Researcher: The target is a Rhizobium/Agrobacterium response regulator with CheY-like receiver, AAA-type ATPase and DNA-binding domains, though this sequence may cover just one of them: MPTILILEDEPFIALDIETVLEECGQRSFVTLSTGSDALSWLKENSPSAAIVDPRLSDGVCTAVARHLVDSDIPFIVYSGETESVSELEPAFAEGHLLMKPASPEQLVEAVETALYGSDRRRKSGT

The starting binder is a nanobody: QVQLVESGGGLVQAGGSLRLSCAASGFTFRLNKMYWYRQAPGKEREWVAAIYAVLLYTEYADSVKGRFTISRDNAKNTVYLQMNSLKPEDTAVYYCYVNLYGDYWGQGTQVTVSA

Predicted starting complex, target first:
């Protein structure tokens, strides 16, 4: 079962994401609300994909984005803002941008894209 | 409650074709990746094909690649398996599968390929 890291500090938004993941059979996920907690977790764990709000209560999660890129972990930048965080940290440009609010279909599409890419790198298939 | 009902199995000569259907209900079909498995007599159940919910990407076991095509119709809550160039070793019970809150299997449909 692939594990999805959810980095989101707004409780209702986090619940919406979790509800969609459960509805599409993605039952293995970890939800964290600060960049520092996410970095601590990432030192000991490797998720198959991440959904990241770039701006959290403890600031822009630049170190998380850099870690995800360096570790070749696909991620979704789930943002409510029109301003590009990629100007602050280029690693965010390596993620798949998804604007809040997303429909369940848009969330599933983004997650499928991330997980499909991970599967291709681990084994051949179409 | 989750229900998966397979149909379309039967007896066919080697080299022939069959199309299997799986009618799904009791869950949000359009958001769920769907799978076909099969089980030959005396063997373990094995994965055959999968199709993604939204991207519609497909994956196949090596033994069927190029001969089988999985597809879905979200309006009808139905997943299909088109089986071409059938061989006797394709003889099995074919199962529709979804991973939701657990493993959910259909009752299966028998495919028999005669030499």
């Amino acid at each position: 079962m692939p594990t999805i890291l959810i980095l989101e500090d707004e409780p209702f938004i986090a619940l919406d994401i979790e509800t969609v993941l459960e509805e599409c059979g993605q039952r293995s996920f970890v939800t964290l609300s600060t960049g520092s907690d996410a970095l601590s977790w990432l030192k000991e764990n490797s998720p198959s994909a991440a959904i990241v709000d770039p701006r959290l209560s403890d600031g822009v999660c630049t170190a998380v984005a850099r870690h995800l890129v360096d570790s070749d972990i696909p991620f979704i930048v789930y943002s409510g803002e029109t301003e590009s965080v990629s100007e602050l940290e280029p690693a965010f440009a390596e993620g798949h941008l998804l604007m809040k609010p997303a429909s369940p279909e848009q969330l599933v599409e983004a997650v499928e894209t991330a997980l499909y890419g991970s599967d291709r790198r681990r084994k051949s298939g179409t | 409650q989750v229900q998966l009902v397979e149909s379309g199995g039967g007896l066919v000569q080697a080299g022939g074709s069959l199309r299997l259907s799986c009618a799904a209900s009791g869950f949000t079909f359009r958001l769920n990746k769907m799978y076909w498995y099969r089980q030959a007599p005396g063997k373990e159940r094995e994965w055959v094909a999968a199709i993604y919910a939204v991207l519609l990407y497909t994956e196949y076991a090596d033994s069927v690649k190029g001969r089988f095509t999985i597809s879905r119709d979200n309006a009808k809550n139905t997943v299909y398996l088109q089986m071409n160039s059938l061989k006797p070793e394709d003889t099995a019970v074919y199962y529709c599968y979804v991973n939701l809150y657990g493993d959910y299997w259909g009752q299966g449909t028998q495919v028999t390929v005669s030499a």

Where does it sit?

Modeller: On a largely helical, acidic surface that includes target E23, C24, P104, E105, V108, E109, E112, T113 and Y116, with R27 in an adjoining loop. All three CDRs reach it. Numbering is sequential along each chain, with no antibody scheme. Every structure and binding effect here is computed, and none is measured. Each mutant is compared with the parent, the best design so far.

Researcher: I only have budget for mutants that improve binding. Does Y57F qualify?

Modeller: It doesn't; predicted binding is flat, so the parent stays. Binder Y57, in CDR2, rests against target Y116, and phenylalanine does the same, which suggests the hydroxyl adds little.

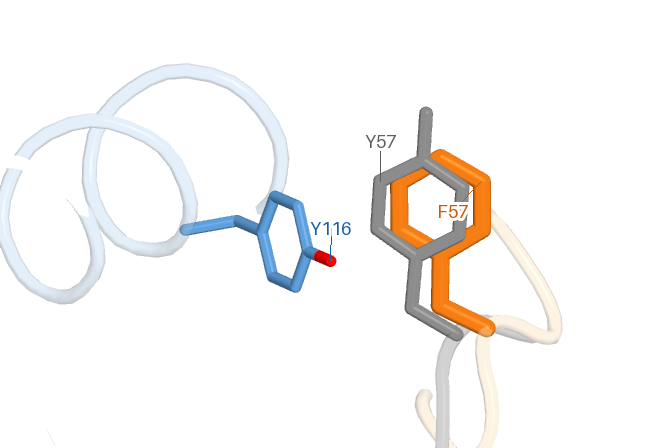
Y57F beside target Y116, with the old side chain gray, the new one orange and the target's residues blue. Dashes in these pictures mark polar contacts in a single prediction; the text goes by what most predictions agree on, which may be fewer bonds.

Researcher: How would you characterise the impact of L55A on the bound state?

Modeller: The modelled bound state is greatly stabilised, and this mutant becomes the parent. In CDR2, L55 lies against target E109, E112 and T113. Alanine gives up that packing but keeps the backbone hydrogen bond to E112, and binder Y57 now reaches T113. Shedding bulk probably lets the loop settle better against the helix.

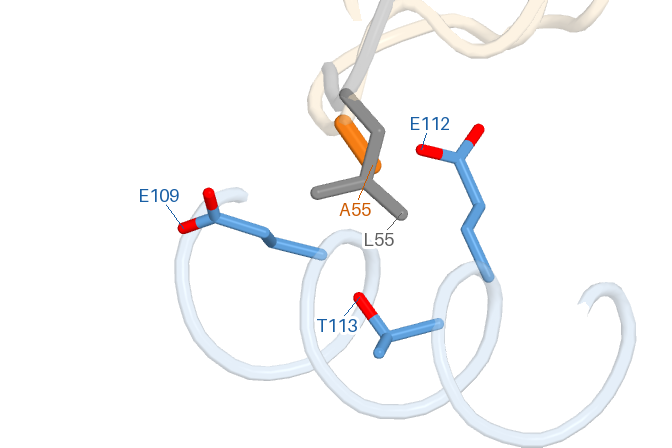
L55A with target E109, E112 and T113.

Researcher: What does A55G do to binding?

Modeller: It sharply weakens predicted binding, leaving no reliable pose, so alanine stays. Glycine could in principle make the same backbone bond to target E112, but losing the methyl group may leave the loop too flexible to hold it.

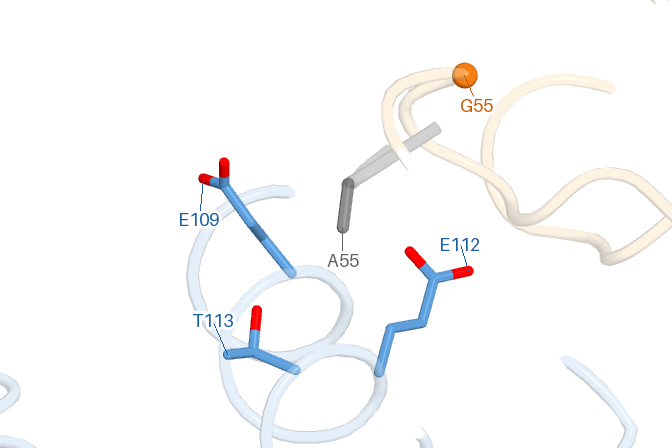
A55G laid onto the parent's pose, with target E109, E112 and T113.

Researcher: Does L31E weaken the interaction between the binder and the target?

Modeller: Yes, the predicted interaction is much weaker, and the mutant finds no convincing placement. L31, in CDR1, nestles among target E23, P104, E105 and V108. Glutamate would replace a hydrophobic contact with a negative charge between two acidic residues, a likely source of repulsion.

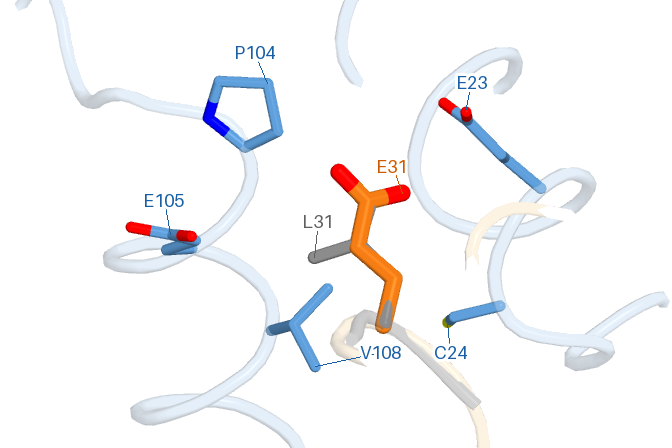
L31E superimposed on the parent's pose, with target E23, P104, E105 and V108.

Researcher: Before I put V54I on the order sheet, tell me: does it hurt binding to the target?

Modeller: Yes, binding is expected to suffer badly. V54, in CDR2, presses on target V108 and E109 while its backbone hydrogen-bonds to E112. The isoleucine mutant has no dependable pose, so I can only infer that the space is too tight for one more carbon.

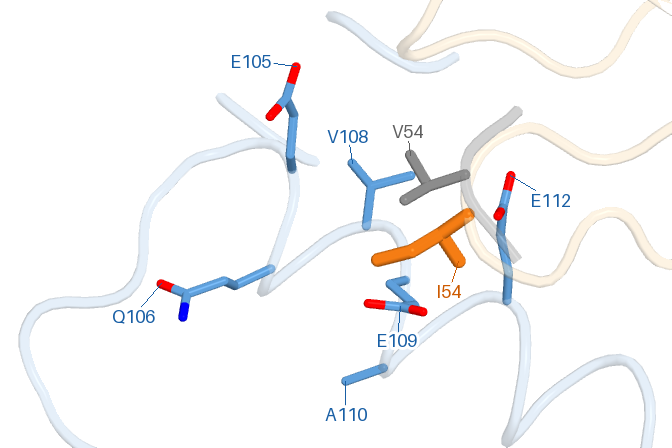
V54I laid onto the parent's pose, with target V108, E109 and E112.

Researcher: What verdict would you give L31Y for binding the target?

Modeller: Strongly unfavourable; computed binding falls, and the bound arrangement becomes uncertain. Tyrosine offers plenty of nonpolar surface, but its long, rigid ring probably can't fit where leucine meets target P104 and V108.

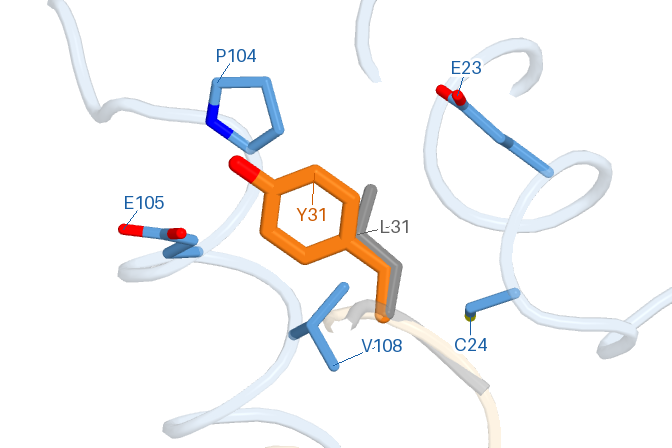
L31Y superimposed on the parent's pose, with target E23, P104, E105 and V108.

Researcher: Does L56G earn a place in my budget by improving binding?

Modeller: It doesn't; predicted binding is about level, and the parent keeps leucine. Although position 56 is in CDR2, neither residue makes a lasting contact with the target, which may explain the tolerance.

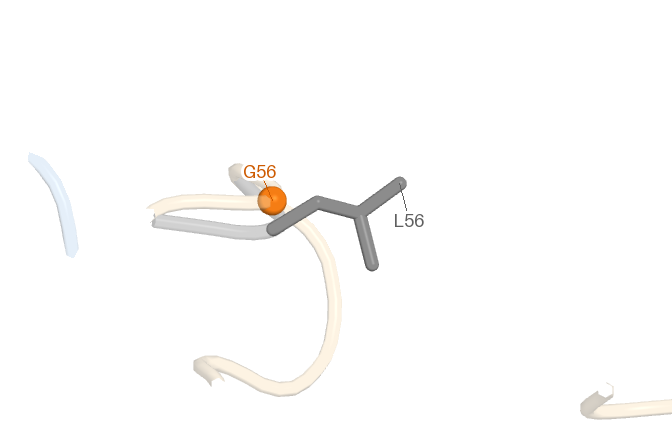
L56G, with no target residue close enough to be drawn.

Researcher: How does Y52N affect the bound state?

Modeller: The modelled bound state is heavily destabilised, with no trustworthy pose. The ring of Y52, in CDR2, lies against target E112 and Y116. Asparagine is short and polar, and presumably can't replace that broad packing surface.

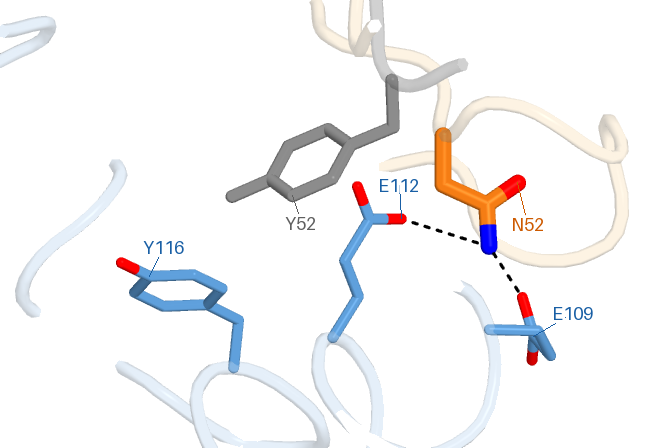
Y52N with target E109, E112 and Y116.

Researcher: What does Y101G do to binding?

Modeller: It greatly weakens predicted binding, and the mutant can't be placed with confidence. Y101, in CDR3, only grazes target R27, so the contacts don't explain the loss. The tyrosine may support the loop's shape.

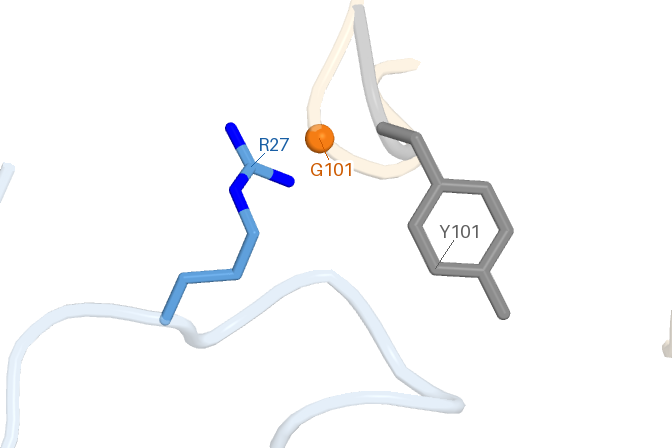
Y101G laid onto the parent's pose, with target R27.

Researcher: Does L100F weaken the interaction?

Modeller: No, the computed interaction is essentially unaffected, and the parent stands. L100, in CDR3, hydrogen-bonds to target R27 through its backbone, whereas phenylalanine leans on E23, C24 and G25. Binder V54 gains contact with target E105, and binder Y101 bonds to the backbone of target E22, but binder T28 loses its hydrogen bond and packing with E23. The gains and losses seem to cancel.

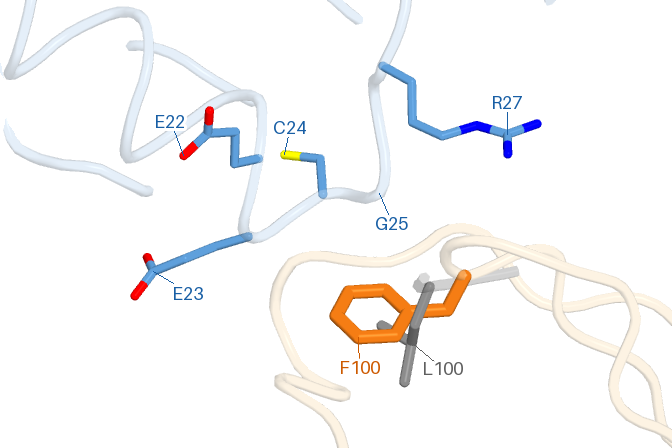
L100F with target E22, E23, C24, G25 and R27.

Researcher: Before I order A55H, does it hurt binding?

Modeller: Yes, predicted binding suffers severely, and no clear pose emerges. The parent's alanine sits close enough to target E112 for a backbone hydrogen bond. A histidine ring probably crowds that approach, which fits alanine also outdoing leucine.

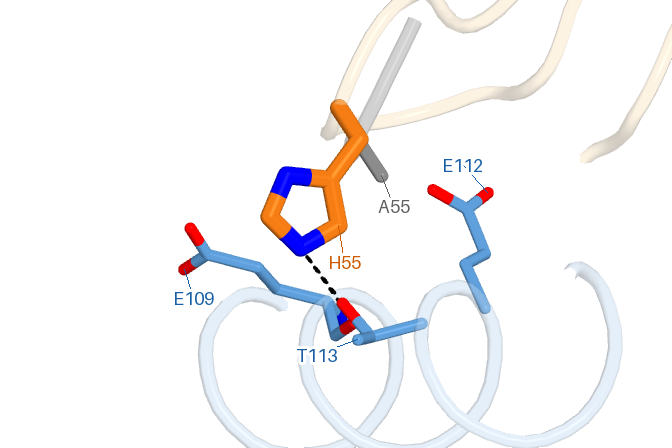
A55H with target E109, E112 and T113.

Researcher: What is your verdict on Y52F?

Modeller: Neutral; expected binding is flat, so tyrosine stays. Phenylalanine preserves the packing against target E112 and Y116. Set beside Y52N, that suggests the ring matters and the hydroxyl is dispensable.

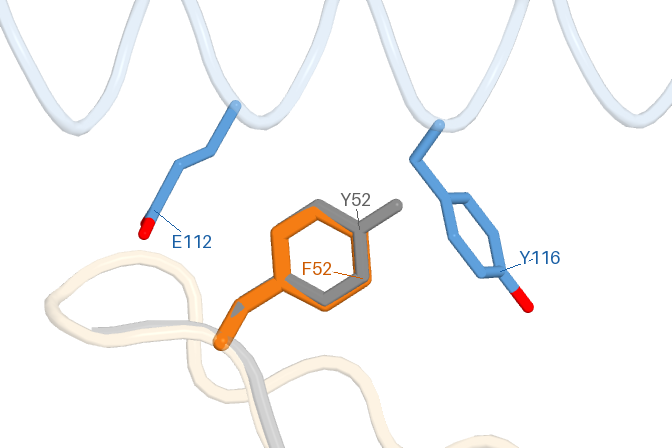
Y52F with target E112 and Y116.

Researcher: My budget still covers only improvements. Does L31G qualify?

Modeller: It doesn't; predicted binding drops steeply, with no credible pose. Glycine leaves no side chain to fill the space among target E23, P104, E105 and V108. With the glutamate and tyrosine results, this points to a need for a medium-sized hydrophobic residue.

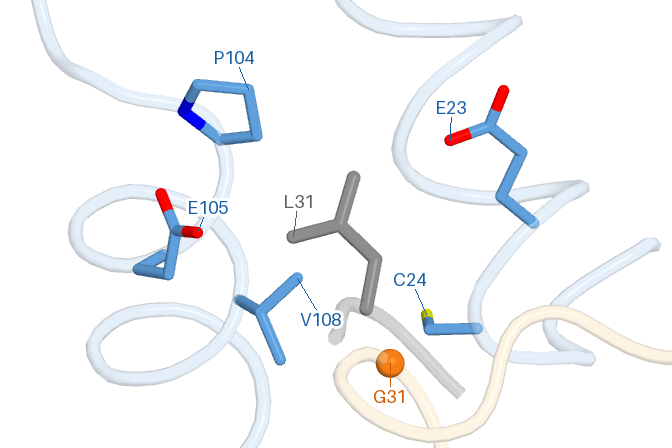
L31G with target E23, P104, E105 and V108.

Researcher: How would you characterise the impact of L100S on the bound state?

Modeller: The modelled bound state is stabilised, and this mutant is the new parent. Leucine's backbone bond to target R27 gives way to a hydrogen bond from serine to the backbone of target E23. A small polar residue seems to suit this spot better than leucine or phenylalanine, perhaps because it can approach the exposed main chain.

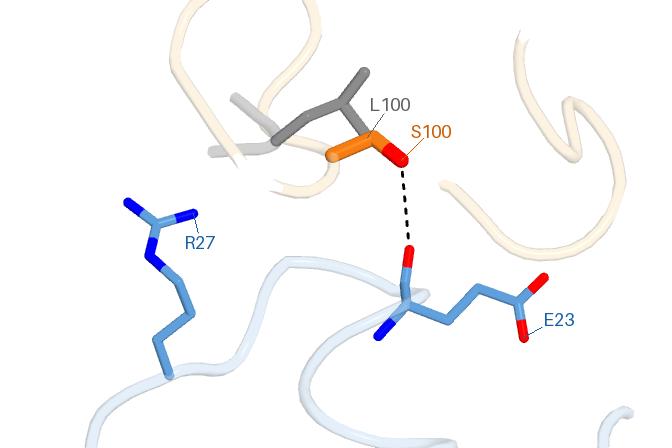
L100S with target E23 and R27.

Researcher: What does R30G do to binding?

Modeller: It weakens predicted binding drastically, and the pose is no longer well defined, so arginine stays. In the parent, R30 of CDR1 forms a salt bridge with target E105. Glycine removes a positive charge that complements this acidic surface, and may also loosen the loop.

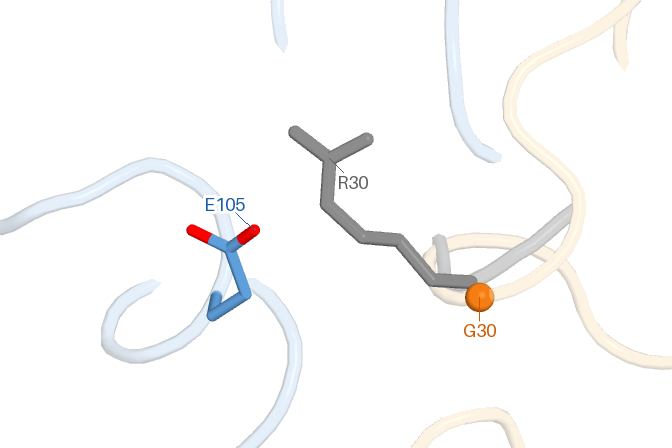
R30G laid onto the parent's pose, with target E105.

Researcher: Which design comes out best overall?

Modeller: The one carrying L55A and L100S. It is predicted to bind far better than the starting nanobody, with moderate confidence in the modelled interface. Its sequence is: QVQLVESGGGLVQAGGSLRLSCAASGFTFRLNKMYWYRQAPGKEREWVAAIYAVALYTEYADSVKGRFTISRDNAKNTVYLQMNSLKPEDTAVYYCYVNSYGDYWGQGTQVTVSA

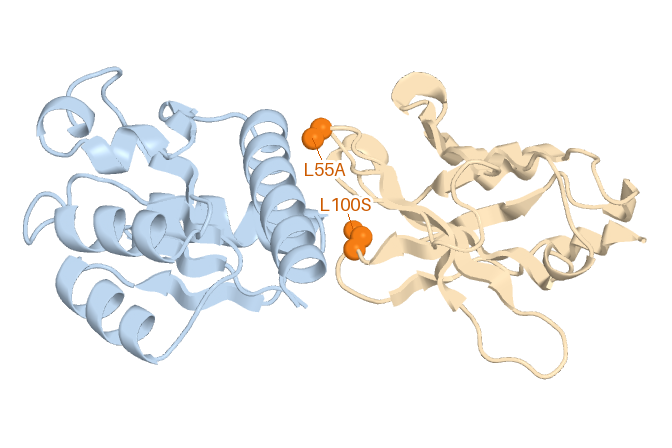
The whole final complex, with the target pale blue, the binder pale orange and the side chains that differ from the start as orange spheres.

Researcher: So what does this target want from a binder?

Modeller: The predictions favour a close-fitting CDR2, with the backbone at binder positions 53 to 55 hydrogen-bonding to target E112. That goes with valine at 54, alanine at 55, and aromatic rings at 52 and 57 against target Y116, where tyrosine and phenylalanine do about equally well. Position 56 tolerates losing its side chain.

In CDR1, they favour arginine at 30, paired with target E105, and leucine at 31, against target P104. In CDR3, they favour serine at 100 and tyrosine at 101, which ends up against target E22 and E23. Binder T28, N32 and N99 add hydrogen bonds to target E23 and R27, though no substitution tests them.

They argue against extra bulk at 54 or 55, an acidic or bulky aromatic residue at 31, losing the ring at 52, and glycine at 30, 31, 55 or 101.